# Changing a nanobody against a DUF3037 protein

The target is the DUF3037 domain-containing protein from Glaesserella parasuis.

Target sequence: MNEGLLYSFIRYRPYIETEEFANVGILICNPDKKELKYRLVEANNERVNHFFNKQKNFNIIRDVLNNELDYITHQSFDLKDNDEMIRFFYNYTDRKEGVIQYSSPRILVSDNSEMELDRLFSSYI

Starting nanobody, numbered sequentially along the chain: QVQLVESGGGLVQAGASLRLSCAASGSLLGSGNAAMGWYRQAPGKQRELVAAIELEDGTTNYADSVKGRFTISRDRAKNMVYLQMNSLKPEDTAVYYCNFMAFSRGKIYNSWGQGTQVTVSS

Computed backbone of the complex, before any changes:
């Protein structure tokens, strides 16, 4: 009996020197259902382009990221318990993939991950 | 390990208010990625979420049936979580349980209080 969710911001950080980043999406995990869901900004996003001076590489990076996230969120997770799904989520969000980084997982108590994904995206992306 | 002690339940008339308190103690209170909340269980029904608060940043969530009537809050210094219940209705009658939940890398921690009875008469 667990209404606990975990979420992480998806961050685009193209310049290591300035440590500047933009939140470009949300990844959310429901350990009870062994589900992942995500949402990314659209291609040619004005905020990303404005913030990073028309960085055209973002569209290529976004497309690659979208394919990866689509694959992993449509996987059937054959995991034995919630602890394994939680471990997977922490390991996945601990990865560094060039200019893409994830924020540390945060707890969210809710029975509706789709609603929470939309809320987080609208509020912070 | 977190121990939870509820108080503040009782018998009231419809339309009245009650304030539930939950005192938390234990070694996991500093975990960071944690939430506390209130669940309730009426006879013959499943335990349902009423309200929760994330301990790091204070984000709250409420069941639709209590929005606008109930308020969850916390006293960070005293490790207390409160549920202010206004405009009580007979359908709010239930045992109310305090919950502590925390995620760590690879595990979930869940602790429950003993429950406190709330009865709302018409």
């Amino acid at each position: 009996m667990n209404e606990g969710l975990l979420y992480s911001f998806i961050r685009y950080r193209p310049y290591i020197e300035t440590e500047e980043f933009a939140n470009v999406g949300i990844l959310i995990c429901n350990p009870d259902k062994k589900e992942l869901k995500y949402r990314l900004v659209e291609a040619n996003n004005e905020r990303v382009n404005h913030f990073f001076n028309k960085q055209k590489n973002f569209n290529i990076i976004r497309d690659v990221l979208n394919n990866e996230l689509d694959y992993i969120t449509h996987q059937s997770f054959d995991l034995k318990d919630n602890d394994e799904m939680i471990r997977f989520f922490y390991n996945y969000t601990d990865r560094k993939e060039g200019v893409i980084q994830y924020s540390s997982p945060r707890i969210l108590v809710s029975d509706n991950s789709e609603m929470e994904l939309d809320r987080l995206f609208s509020s912070y992306i | 390990q977190v121990q939870l002690v509820e108080s503040g339940g009782g018998l009231v008339q419809a339309g009245a208010s009650l304030r539930l308190s939950c005192a938390a103690s234990g070694s996991l209170l500093g975990s960071g990625n944690a939430a506390m909340g209130w669940y309730r269980q009426a006879p013959g029904k499943q335990r349902e979420l009423v309200a929760a608060i994330e301990l790091e940043d204070g984000t709250t969530n409420y069941a639709d049936s209590v929005k606008g009537r109930f308020t969850i809050s916390r006293d960070r210094a005293k490790n207390m979580v409160y549920l202010q219940m206004n405009s009580l209705k007979p359908e709010d009658t239930a045992v109310y349980y305090c919950n502590f939940m925390a995620f760590s890398r690879g595990k979930i921690y869940n602790s429950w209080g003993q429950g406190t009875q709330v009865t709302v008469s018409s």

All structures and outcomes here are computed predictions, with no measured affinities behind them.

## M to D at position 101, I to A at position 108

What happens when two hydrophobic CDR3 residues give way to aspartate and alanine? The variant ranks far worse than the starting design. M101 originally rests against target N2, G4 and I107, and I108 against target I86. No reliable pose emerges; burying a charge and losing hydrophobic contact are both plausible causes.

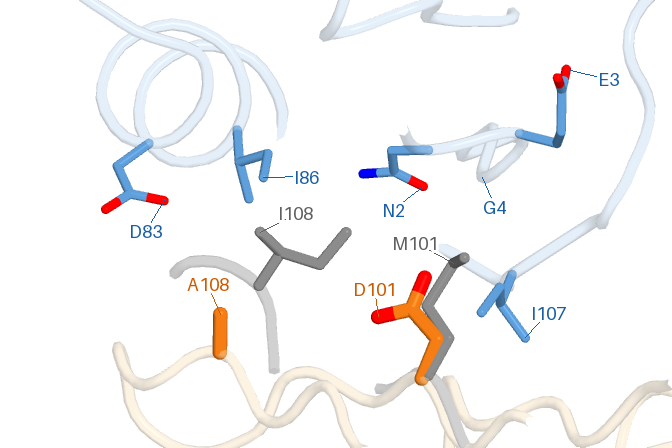
M to D at position 101 and I to A at position 108, laid onto the earlier pose, with old side chains gray, new ones orange and target residues, including G4, I86 and I107, blue. Only one of the repeated predictions is pictured each time, with dashes for its possible hydrogen bonds; the description keeps to bonds found in a majority of the models.

## N to Y at position 33, R to M at position 105

How do a tyrosine in CDR1 and a methionine in CDR3 fare? They score far below the starting design. N33 hydrogen-bonds to target Y90 and the backbone of target P105 and I107, while R105 forms a salt bridge with target D94. The variant cannot be placed confidently, but tyrosine may be too bulky, and methionine has no charge to offer.

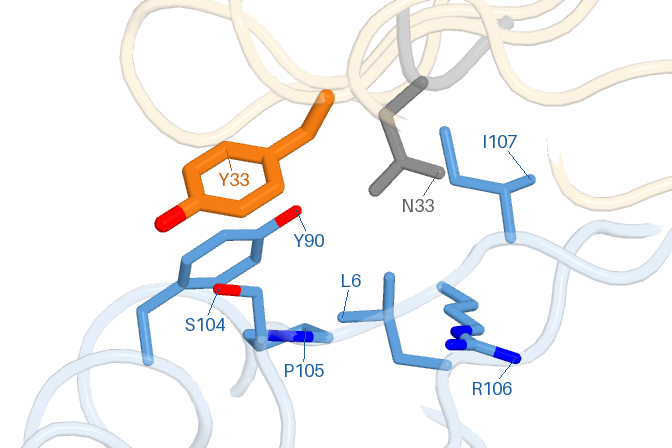
N to Y at position 33, near target Y90, P105 and I107.

## I to L at position 108

Does moving a side chain's branch point matter? It does: the variant ranks better and becomes the running best. I108 touches target I86 and makes a backbone hydrogen bond to target D83, whereas leucine lies against target N2. Leucine may let the loop settle more comfortably, though the contacts alone do not explain the gain.

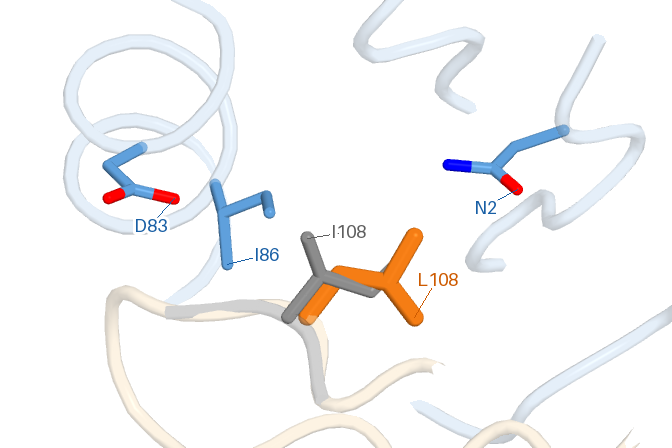
I to L at position 108, with target N2, D83 and I86.

## N to V at position 33, T to D at position 59

What about valine in CDR1 and an acid in CDR2? The pair ranks far worse than the running best, with no dependable pose. T59 has no steady target partner, so suspicion falls on valine, whose side chain cannot make the hydrogen bonds of N33. Neither change is isolated, however.

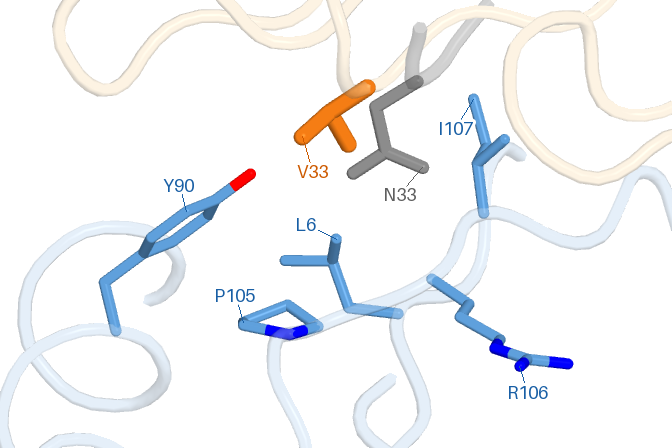
N to V at position 33, beside target Y90, P105 and I107.

## T to D at position 59, N to K at position 110

And if that acid comes with a CDR3 lysine instead? This variant scores below the running best. Position 110 trades a hydrogen bond to target N2 for a salt bridge with target E3, and D59 only grazes target Y124. Meanwhile, N33 loses its bond to target Y90. A new salt bridge does not guarantee a net gain.

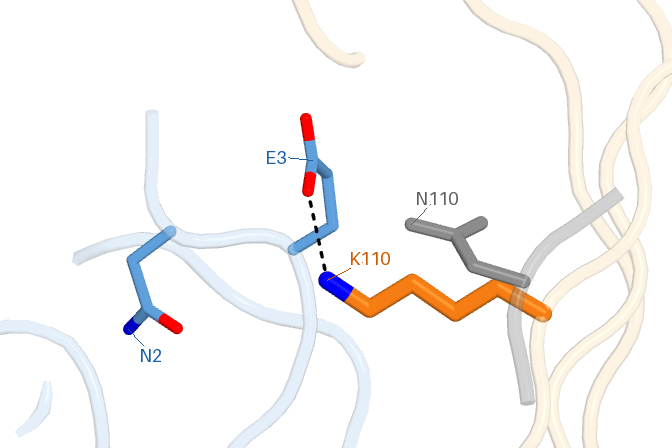
N to K at position 110, with target N2 and E3.

## R to G at position 105, N to S at position 110

What comes of shrinking two CDR3 residues? The variant ranks about level with the running best and is not kept. Glycine gives up arginine's packing against target Y90 and its salt bridge with target D94, while serine merely brushes target N2, formerly a hydrogen-bond partner. The contacts leave unexplained why this costs so little.

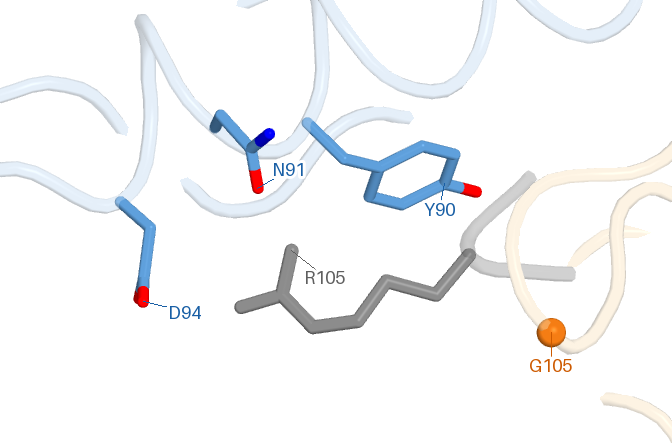
R to G at position 105, near target Y90, N91 and D94.

## M to W at position 101

How does a large aromatic side chain do here? It ranks worse than the running best. Where methionine makes only light contact, tryptophan presses against target G4, I107 and V109. But N33 loses its bond to target Y90, and F103 its contact with target G4, suggesting that the bulk displaces neighbouring interactions.

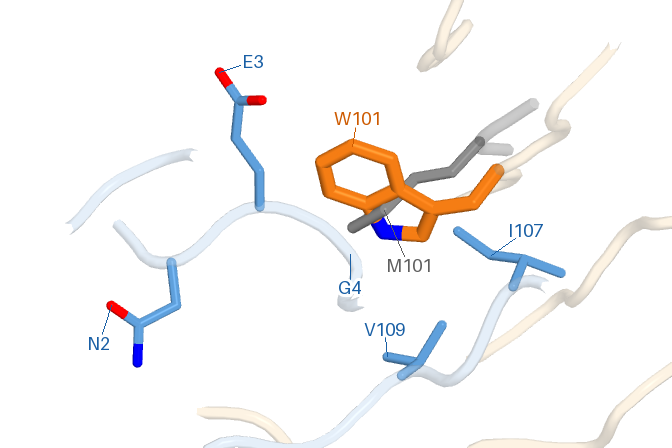
M to W at position 101, among target G4, I107 and V109.

## N to M at position 33, L to W at position 108

What if both positions take larger hydrophobic residues? The result scores far below the running best and has no convincing pose. Methionine cannot reproduce the amide hydrogen bonds of N33, and tryptophan may not fit where leucine meets target N2. Either could be responsible.

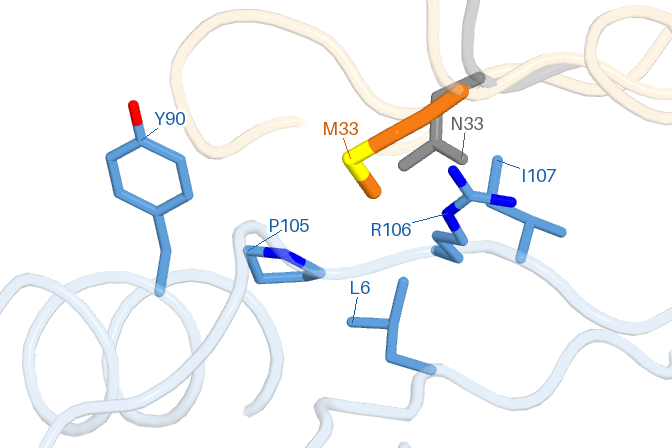
N to M at position 33, near target Y90, P105 and I107.

## A to V at position 34, N to Q at position 110

Do two modest enlargements make a difference? Together they rank worse than the running best. Valine, like alanine, hardly reaches target I107, and the longer amide at 110 loses the hydrogen bond to target N2. Y39 gains a bond to target E3, but D57 loses its salt bridge with target R106.

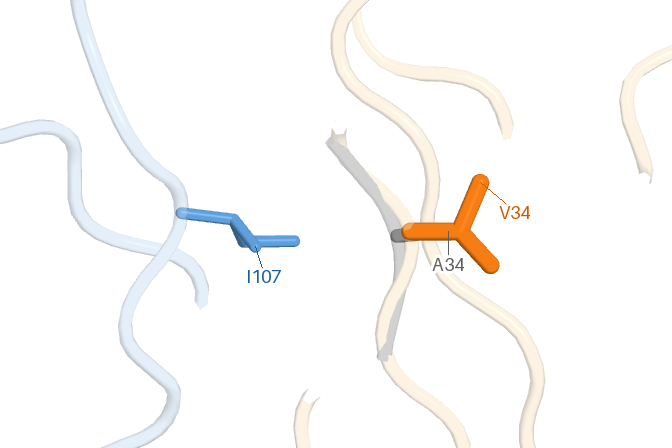
A to V at position 34, beside target I107.

## A to K at position 34

What does a long, charged side chain do here on its own? It scores below the running best. Lysine still only skims target I107, while N33 loses its bond to target Y90 and D57 its salt bridge with target R106. The cost seems indirect, perhaps arising from a change in how CDR1 sits.

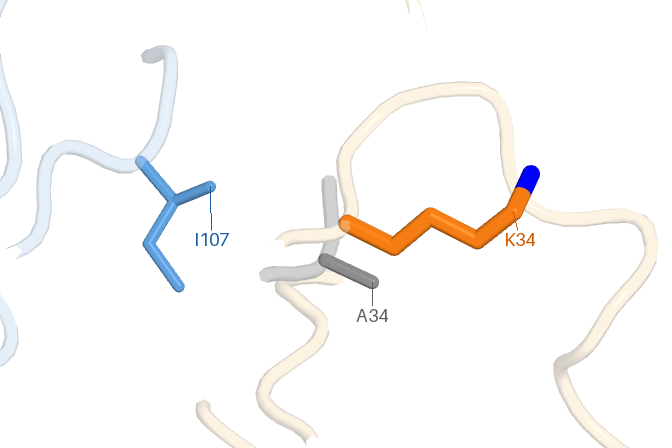
A to K at position 34, beside target I107.

## F to L at position 103

Can leucine stand in for phenylalanine? The variant ranks worse than the running best. The ring covers a largely hydrophobic patch formed by target G4, L5, L6, P31, I86 and I107. Leucine keeps target L6 but otherwise moves to target Y90, P105 and R106. The patch appears to need the ring's size and shape as well as its hydrophobicity.

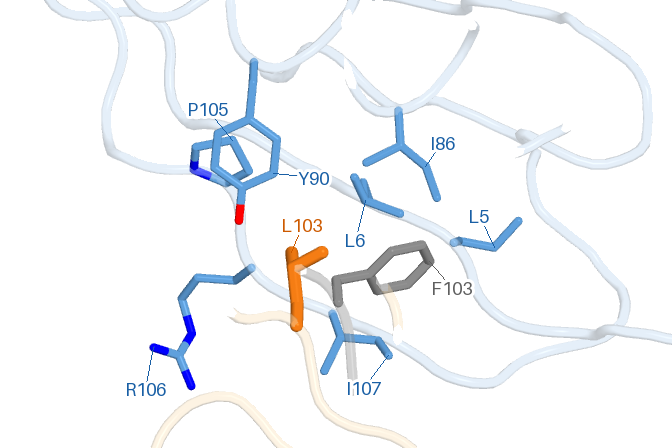
F to L at position 103, among target L6, I86, Y90 and I107.

## A to V at position 35

How much can two extra methyl groups matter? A great deal: the variant scores far below the running best, and its pose is uncertain. A35 lies just within reach of target I107 and V109. There is probably little room for branching, either against that target strand or within the nanobody itself.

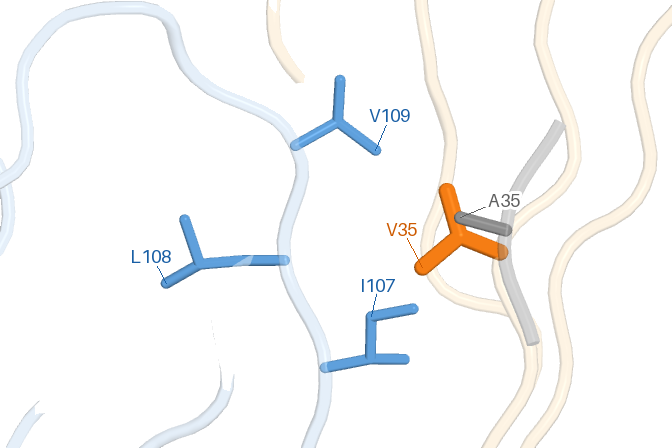
A to V at position 35, next to target I107, L108 and V109.

## N to Q at position 33, N to D at position 61

What follows when two asparagines become close chemical relatives? The variant ranks worse than the running best, and the pose shifts. Q33 touches target Y90 without asparagine's hydrogen bonds. Position 61 leaves the backbone of target V109 for a salt bridge with target R119 and a hydrogen bond to target Y124. The asparagines may together hold the binder in register.

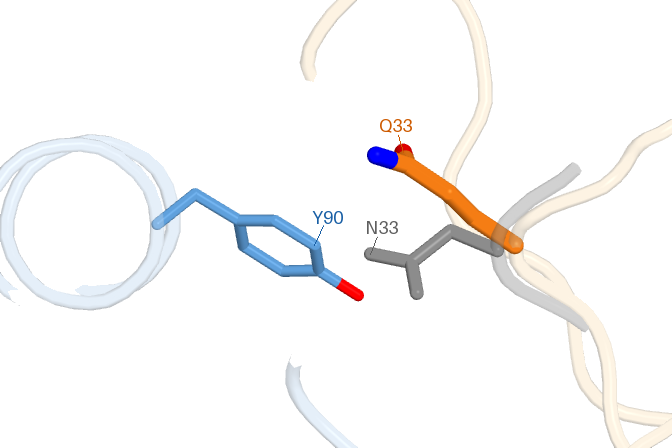
N to Q at position 33, near target Y90, with the old binder laid onto the new pose.

## D to Y at position 57, G to A at position 106

Where do a CDR2 tyrosine and a CDR3 alanine leave the design? It scores above the running best and takes its place, keeping leucine at 108. Y57 lies against target R106 in place of a salt bridge, a sensible pairing because aromatic rings stack well with arginine. Where glycine made only glancing contact, A106 meets target R87 and adds a backbone hydrogen bond to it. The credit cannot be divided between the changes.

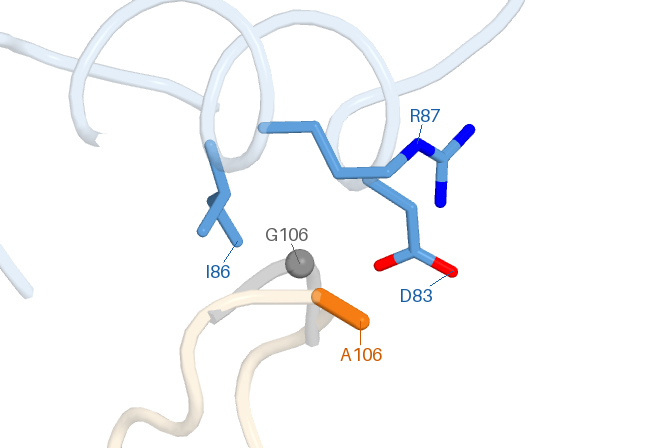
G to A at position 106, with target D83, I86 and R87.

## M to Y at position 101

Does a ring bearing a hydroxyl suit this position? It ranks far worse than the new running best. Methionine's light touch gives way to hydrogen bonds with the backbone of target M1 and E3, and packing against target N2, E3 and V109. These contacts do not explain the drop, although bonds to a potentially mobile chain end may be worth little.

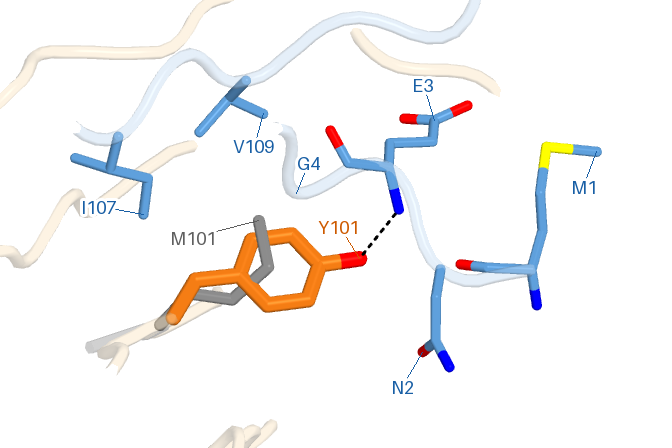
M to Y at position 101, near target M1, N2, E3 and V109.

## M to Q at position 101, R to G at position 105

What about a polar residue of methionine's size, paired with glycine? This combination scores below the running best. Q101 gains a hydrogen bond to the backbone of target G4, while position 105 loses its hold on target Y90 and D94. Glutamine's own effect remains unclear.

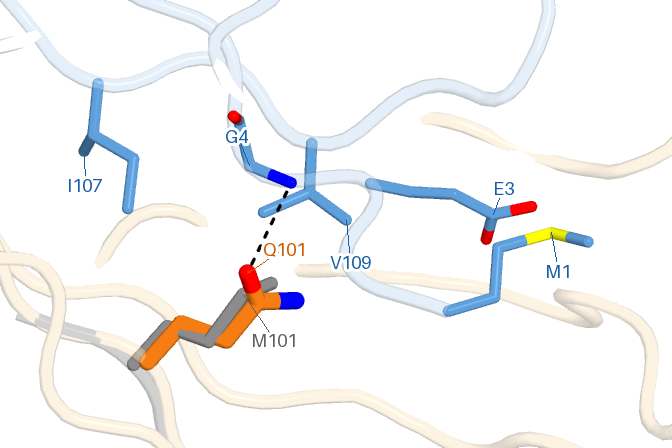
M to Q at position 101, near target G4, I107 and V109.

## R to G at position 105

And the glycine alone? It too ranks worse than the running best. The contacts with target Y90 and D94 disappear again, although A106 now reaches target Y90. Since the same change made little difference alongside S110 in an earlier design, arginine's value seems to depend on its surroundings.

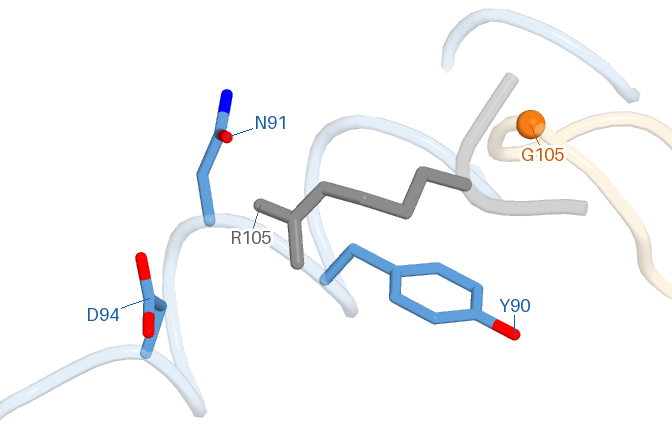
R to G at position 105, with target Y90, N91 and D94.

## A to N at position 34, F to S at position 103

How do polar residues fare at these two sites? They score below the running best. N34, like alanine, scarcely touches target I107. S103 hydrogen-bonds to target Y90 and retains target I107 but leaves the rest of phenylalanine's patch. That loss is a likely contributor, though the changes are not separated.

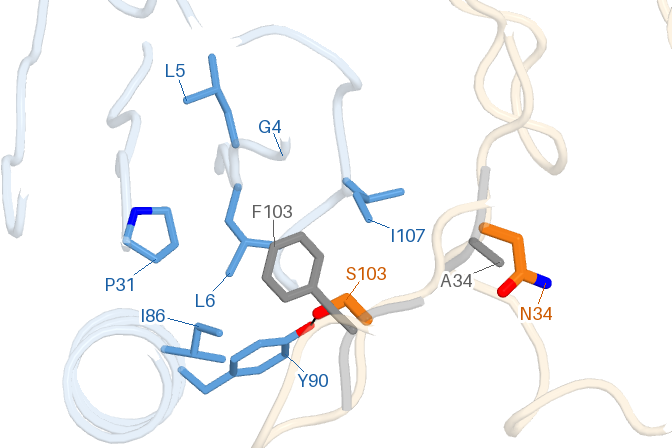
F to S at position 103 and A to N at position 34, among target L6, I86, Y90 and I107.

## What this target wants from a binder

The overall best design carries I to L at position 108, D to Y at position 57 and G to A at position 106. It ranks far better than the start, with a confidently predicted interface.

Final sequence: QVQLVESGGGLVQAGASLRLSCAASGSLLGSGNAAMGWYRQAPGKQRELVAAIELEYGTTNYADSVKGRFTISRDRAKNMVYLQMNSLKPEDTAVYYCNFMAFSRAKLYNSWGQGTQVTVSS

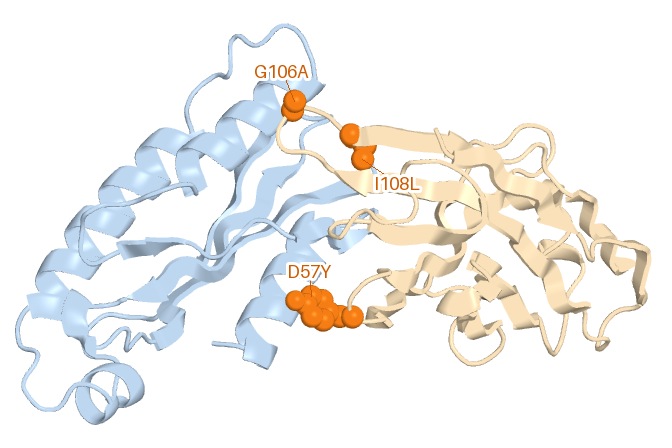
The final complex, with the target pale blue, the binder pale orange and side chains that differ from the start as orange spheres.

The predictions favor a binder built around F103, whose ring covers the target's hydrophobic patch, and N33 and N61, whose short amides bond to the target backbone at P105, I107 and V109. The binder's L49 and A52 add nonpolar contact with target V109, while its R105, A106 and K107 meet the target stretch from D83 to D94. The predictions also favor leucine at binder position 108, and tyrosine at 57 together with alanine at 106.

They favor restraint elsewhere in the binder: small alanines at 34 and especially 35, and flexible methionine at 101. The changes to avoid are replacing N33, removing the ring at 103, enlarging those alanines and placing an aromatic residue at 101, even when doing so brings new contacts.